# Side-chain swaps in a minibinder against a Sutterellaceae flavodoxin-like protein

Target, a flavodoxin-like fold domain-containing protein from Sutterellaceae: MYFNMGSRNILLQVFHPHWFESRANKRLAAAARRVTSLSFQQMETQYGDYLERVDVERERVRIQNADILVMQFPIWSMTFPATVKTYLDTVWFSDFGAPKKVLPGKRLMLAVTTELGDADYSASGRIGHTLEELLLPLTLSARLAGVEVLGIDAFYGAMRMSQTELERASDNYVRKLDELSRLPKK

Starting binder, 63 residues: MKRITLAQLKRDPDLGQLYEKMQEHKAAGDSADNRRAVAELASRIRNYMNALGYTVDFDELLR

The site ran from the target's loops at Ser7–Asn9 and Val35–Ser37, across the Leu38–Phe40 strand, to a helical face bearing Arg58, Val61, Arg62 and Asn65. The binder met it mainly with its second and third helices. All structures and outcomes below were computed, and none was checked by experiment. Each variant was made from, and compared with, the best design up to that point, called the working design.

## Aspartate 14 to tyrosine

Binder Asp14, in helix 2, formed salt bridges with target Arg58 and Arg62. Its swap to tyrosine was predicted to be strongly affinity-reducing. The variant could not be placed reliably on the target, probably because a bulky neutral ring could not replace a compact carboxylate beside the arginines.

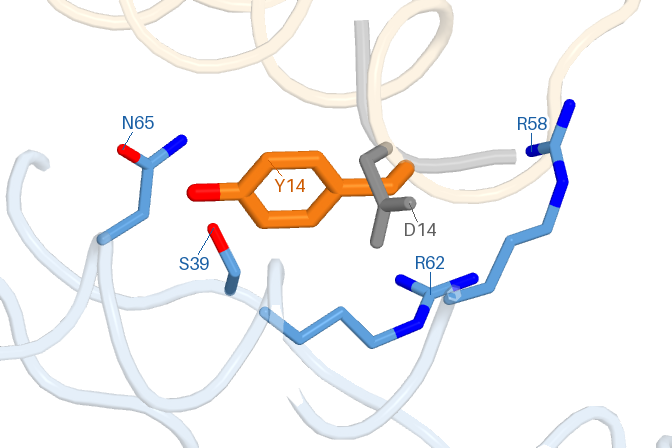
Aspartate 14 to tyrosine near target Arg58 and Arg62, with the old side chain gray, the new one orange and target residues blue. In every panel, a dashed line is a polar contact in that particular model; the discussion ignores those that don't recur across predictions.

## Aspartate 14 to glutamate and leucine 18 to alanine

This variant lengthened the arginine-bound Asp14 to glutamate and shortened Leu18, which grazed target Ser39, to alanine. The model indicated a much weaker interface, with no dependable binding mode. Keeping the negative charge was not enough here, although the extra length and the lost leucine could not be judged separately.

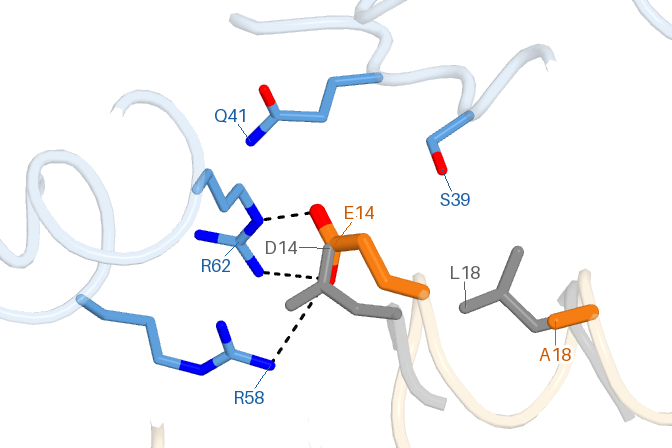
Aspartate 14 to glutamate and leucine 18 to alanine near target Ser39, Arg58 and Arg62.

## Lysine 21 to histidine

Binder Lys21, in helix 2, hydrogen-bonded to the backbone of target Arg33, Val35 and Leu38 and rested against Thr36. According to the prediction, histidine made the binder worse at holding the target. Its placement became uncertain. A short, mostly neutral ring presumably could not serve the backbone carbonyls as lysine's ammonium group had.

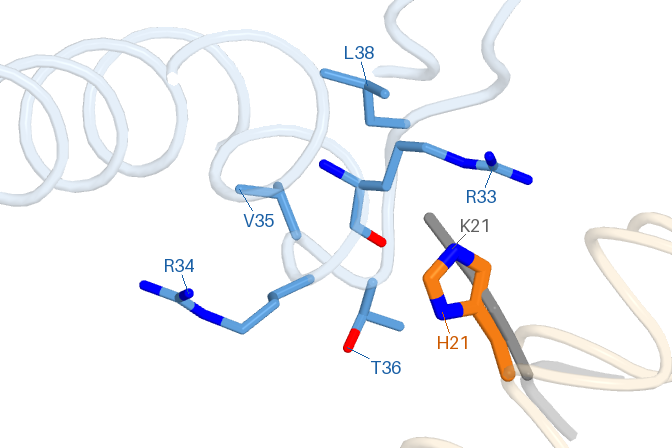
Lysine 21 to histidine near target Arg33, Val35 and Leu38.

## Alanine 51 to serine

Binder Ala51, in helix 3, only brushed target Val61 and Asn65. The swap to serine was predicted to be affinity-enhancing, and it entered the working design. Ser51 hydrogen-bonded to Asn65, suggesting that a hydroxyl gave this amide a partner while adding little bulk.

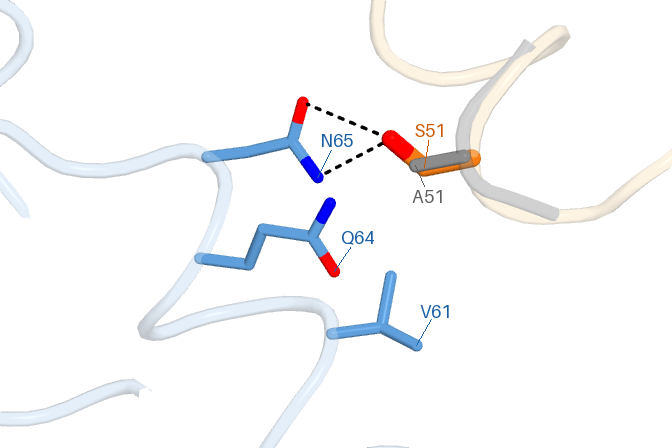
Alanine 51 to serine near target Val61 and Asn65.

## Proline 13 to glutamate

Binder Pro13, in the loop before helix 2, lay in light contact with target Arg62. With glutamate there, the modelled interface was far weaker and had no well-defined arrangement. So slight a contact did not explain the loss. Proline's rigidity may have positioned the neighboring Asp12 and Asp14.

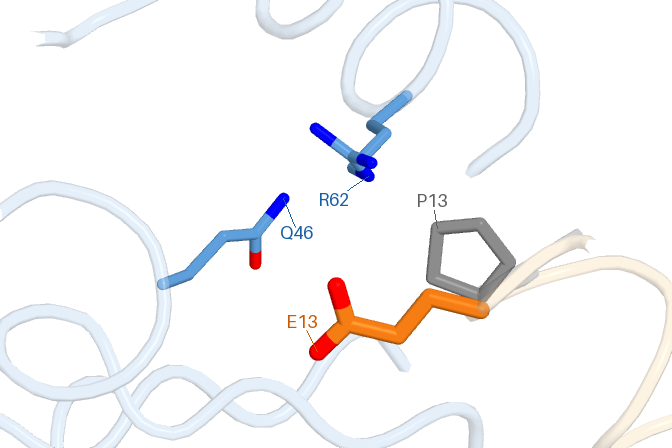
Proline 13 to glutamate, overlaid on the earlier pose, near target Gln46 and Arg62.

## Lysine 21 to leucine

Leucine replaced the binder lysine that bonded to the target's backbone around Val35. The variant was predicted to hold the target far less well. Leu21 still lay against Thr36 but made no hydrogen bonds, and binder His25 lost its own bond to Thr36. Nonpolar contact alone appeared insufficient.

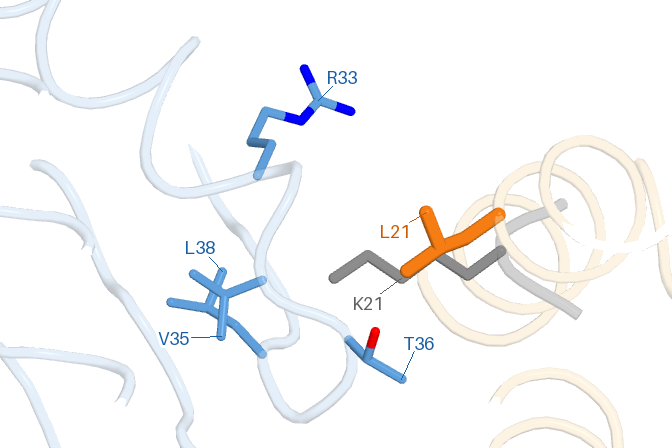
Lysine 21 to leucine near target Arg33, Val35, Thr36 and Leu38.

## Glutamate 40 to tyrosine

Binder Glu40, in helix 3, hydrogen-bonded to target Ser7. Its swap to tyrosine was predicted to be strongly affinity-enhancing and was carried forward with Ser51. Tyr40 packed against Ser7, Thr36 and Ser37 and hydrogen-bonded to Asn9, while binder Arg44 gave up its bond to Asn9. The likely advantage was a broad, uncharged ring that spanned both target loops and still offered a polar tip.

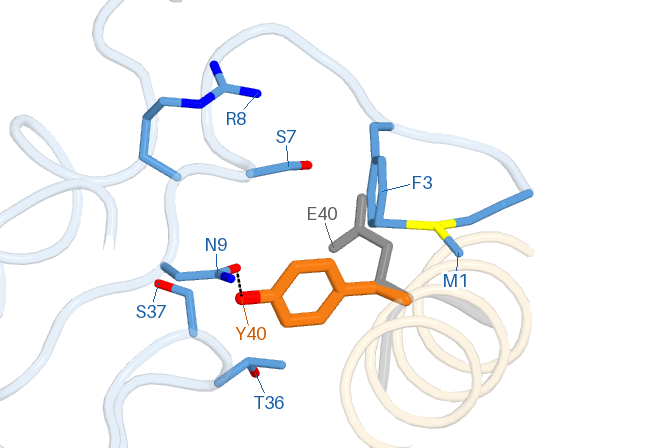
Glutamate 40 to tyrosine near target Ser7, Asn9, Thr36 and Ser37.

## Glutamine 17 to lysine and leucine 52 to arginine

Binder Gln17 lay against target Phe40 and bonded to its backbone, while Leu52 packed against Arg58 and Val61. They became lysine and arginine, respectively. The model indicated a much weaker interface and settled on no clear placement. Added positive charge may have been repelled by the target's arginines, but neither swap was tested alone.

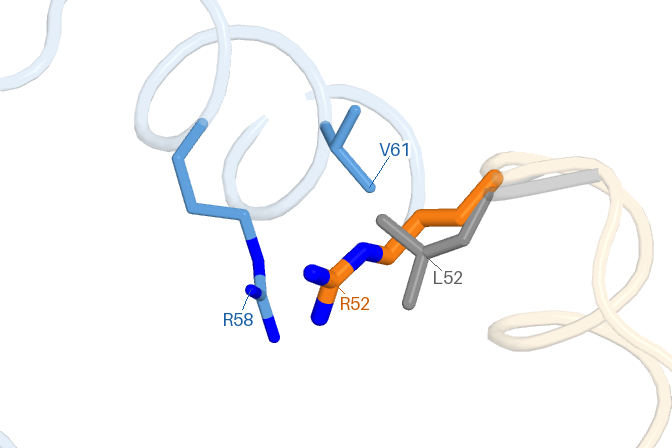
Leucine 52 to arginine, overlaid on the earlier pose, near target Arg58 and Val61.

## Aspartate 14 to leucine

Leucine took the place of the binder aspartate that paired with target Arg58 and Arg62. According to the prediction, the binder became far worse at holding the target, and its position was unresolved. Leucine is branched like aspartate and much smaller than tyrosine, so the result pointed to a need for the carboxylate itself.

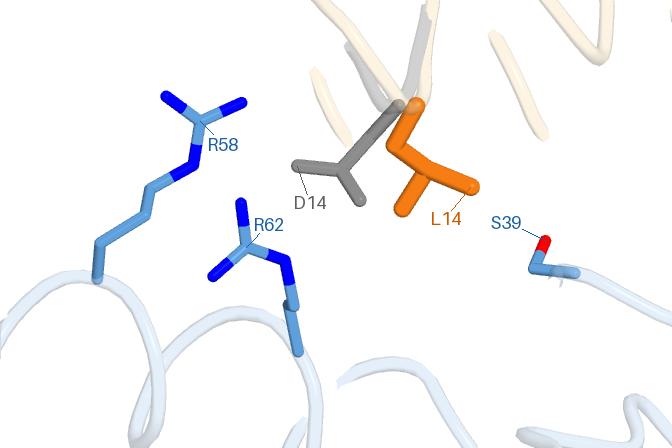
Aspartate 14 to leucine, overlaid on the earlier pose, near target Arg58 and Arg62.

## Glutamine 17 to methionine and tyrosine 40 to arginine

Methionine replaced binder Gln17, the partner of target Phe40, and arginine replaced Tyr40, which spanned the target loops. The pair was predicted to be strongly affinity-reducing and yielded no trustworthy complex. Methionine could not reproduce the amide's hydrogen bond, and arginine brought positive charge near target Arg8. Either could have contributed.

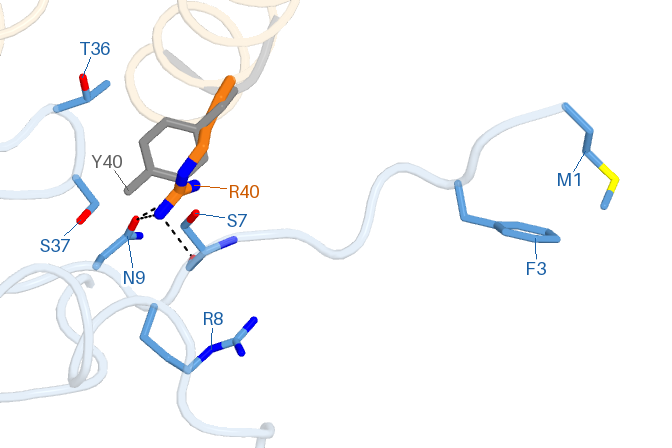
Tyrosine 40 to arginine near target Ser7, Arg8, Asn9 and Thr36.

## Tyrosine 40 to phenylalanine and leucine 41 to isoleucine

This variant removed the hydroxyl from binder Tyr40, which bonded to target Asn9, and changed Leu41, which lay against Thr36, to isoleucine. The modelled interface weakened sharply. Ile41 kept its contact, but the new phenylalanine lost Asn9 and Thr36, packing instead against target Phe3 and Met5 as well as Ser7 and Ser37. Binder Arg36 and Ala39 also reached the target's N-terminal segment, while Gln17 stopped packing against target Phe40. The hydroxyl may have held the ring in place, though an effect of isoleucine could not be excluded.

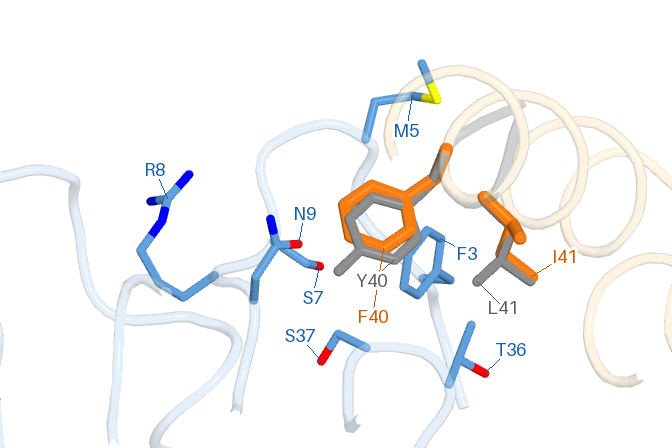
Tyrosine 40 to phenylalanine and leucine 41 to isoleucine near target Phe3, Met5, Asn9 and Thr36.

## Aspartate 12 to glutamine and lysine 21 to tyrosine

Binder Asp12, a loop residue salt-bridged to target Arg58, became glutamine, and the backbone-binding Lys21 became tyrosine. The binder was predicted to hold the target far less well and could not be positioned with confidence. Both swaps removed a charged contact. The result agreed with the earlier Lys21 variants but left the role of Asp12 unsettled.

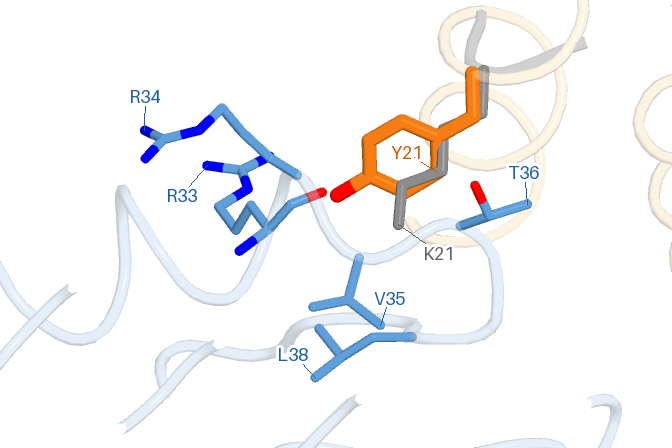
Lysine 21 to tyrosine, overlaid on the earlier pose, near target Arg33, Val35 and Leu38.

## Tyrosine 40 to lysine

Lysine replaced the binder tyrosine that covered target Ser7, Thr36 and Ser37 and bonded to Asn9. The swap was predicted to be strongly affinity-reducing. Lys40 bonded to Asn9 and the Ser7 backbone and lay against Ser7, but no longer covered Thr36 or Ser37. Hydrogen bonds apparently could not replace the ring's packing, and positive charge near target Arg8 may have added a penalty.

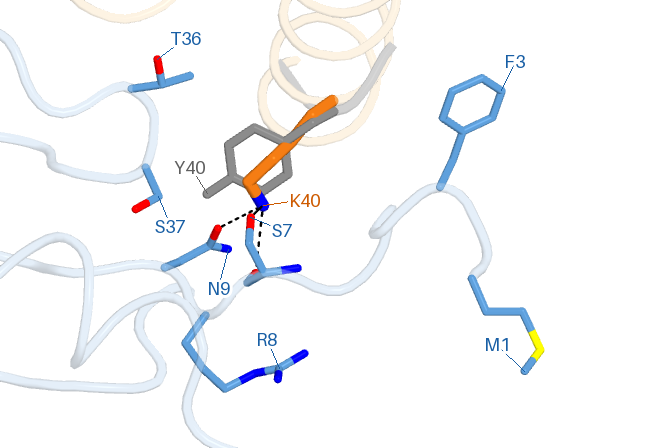
Tyrosine 40 to lysine near target Ser7, Arg8, Asn9 and Thr36.

## Tyrosine 40 to leucine

The same loop-spanning tyrosine was swapped for leucine. The model indicated a weaker interface, though the drop was smaller than with lysine. Leu40 only skimmed target Ser7, Thr36 and Ser37. Binder Arg44 regained its bond to Asn9 and Gln17 packed against Ser39, but leucine seemed too short to fill the space the ring had occupied.

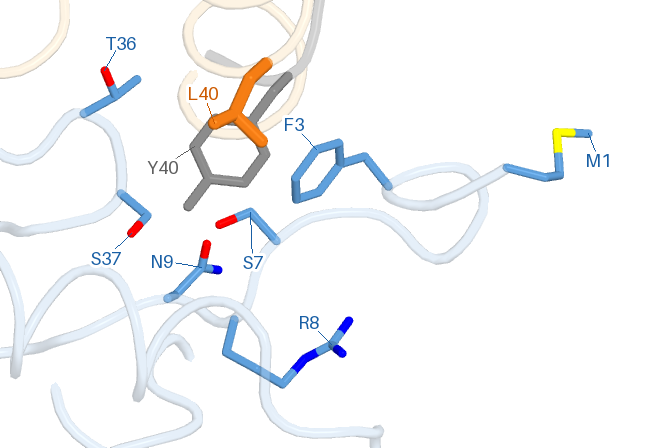
Tyrosine 40 to leucine near target Ser7, Asn9, Thr36 and Ser37.

## Lysine 21 to glutamine

Glutamine replaced binder Lys21, which bonded to the backbone of target Arg33, Val35 and Leu38. According to the prediction, this made the binder far worse at holding the target. Gln21 retained only the bond to Leu38, and new packing of binder Arg36 against target Met5 and Ala37 against Phe3 did not compensate. As with the other replacements, the position appeared to need lysine's reach and charged tip.

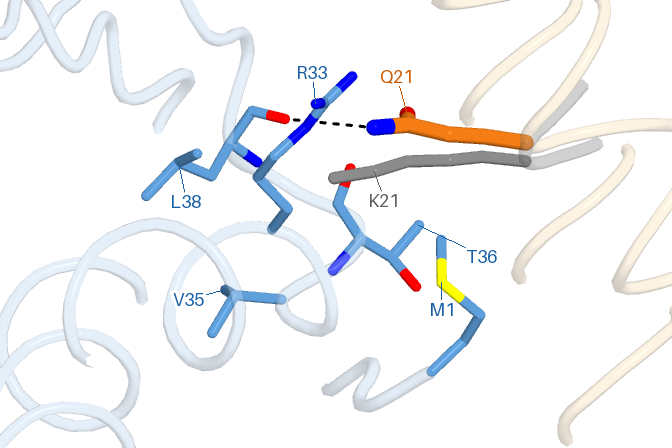
Lysine 21 to glutamine near target Arg33, Val35 and Leu38.

## Glutamate 24 to aspartate and tyrosine 48 to methionine

Binder Glu24, in helix 2, had no persistent target contact, whereas Tyr48, in helix 3, packed against target Val61, Arg62 and Asn65. Swapping them for aspartate and methionine, respectively, was predicted to be affinity-enhancing, and both joined the working design. Asp24 likewise made no lasting contact, and Met48 packed only against Asn65. The contacts did not explain the gain, and neither swap could be credited alone.

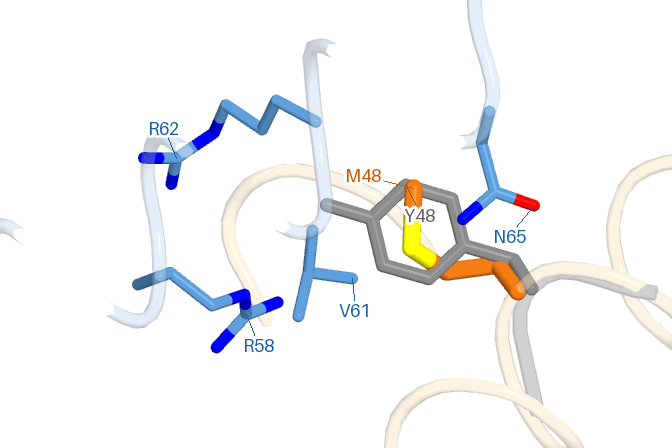
Tyrosine 48 to methionine near target Val61, Arg62 and Asn65.

## Tyrosine 40 to alanine and serine 43 to aspartate

Alanine replaced binder Tyr40, which lay across the target loops, and aspartate replaced Ser43, which made no lasting target contact. The modelled interface was weaker. Neither new residue engaged the target consistently. Loss of the ring was the likelier cause, given the leucine variant, although the aspartate was not tested separately.

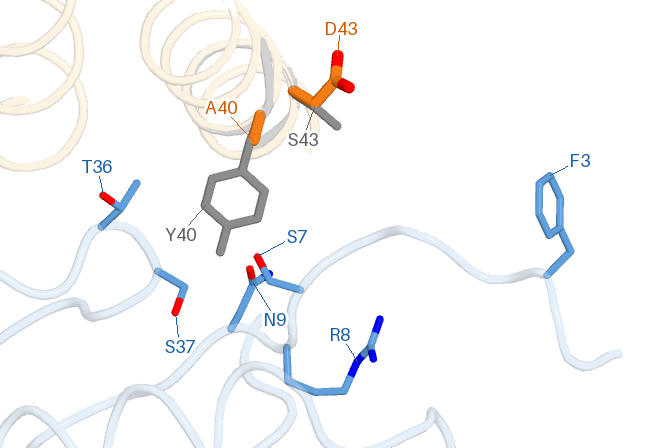
Tyrosine 40 to alanine and serine 43 to aspartate near target Ser7, Asn9, Thr36 and Ser37.

## The final design

The best design carried glutamate 24 to aspartate, glutamate 40 to tyrosine, tyrosine 48 to methionine and alanine 51 to serine. Its interface was modelled with confidence, and it was predicted to bind far better than the starting binder.

Final binder: MKRITLAQLKRDPDLGQLYEKMQDHKAAGDSADNRRAVAYLASRIRNMMNSLGYTVDFDELLR

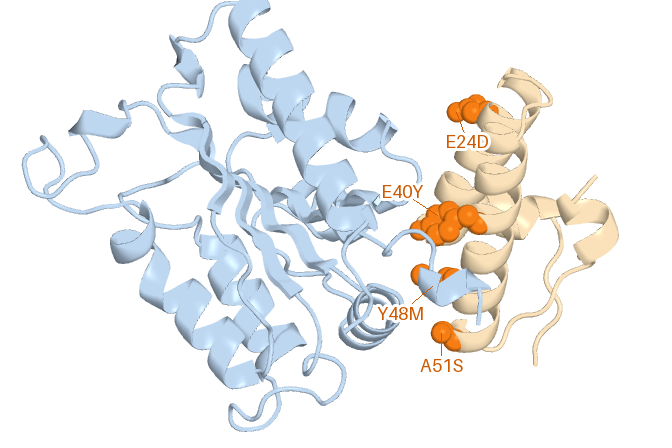
The final complex, with the target pale blue, the binder pale orange and the side chains that differ from the start as orange spheres.

## What the target asked of a binder

The predictions favored specific chemistry at binder positions 14, 21 and 40. Position 14 called for aspartate against target Arg58 and Arg62, and position 21 for lysine against the backbone of Arg33, Val35 and Leu38. Position 40 did best with tyrosine, which covered Ser7, Thr36 and Ser37 while bonding to Asn9. Beside target Asn65, the predictions also favored a small hydroxyl at binder position 51 and, together with Asp24, methionine at 48.

Binder Asp12, Gln17, Leu41 and Leu52 supplied further contacts but were changed only in pairs, so their individual importance remained uncertain. His25 and Arg44 added hydrogen bonds and were never swapped.

The predictions argued against neutral residues at 14 or 21, short or positively charged side chains at 40, and glutamate in place of Pro13. Variants that traded established contacts for new ones with target Phe3 and Met5 were also disfavored.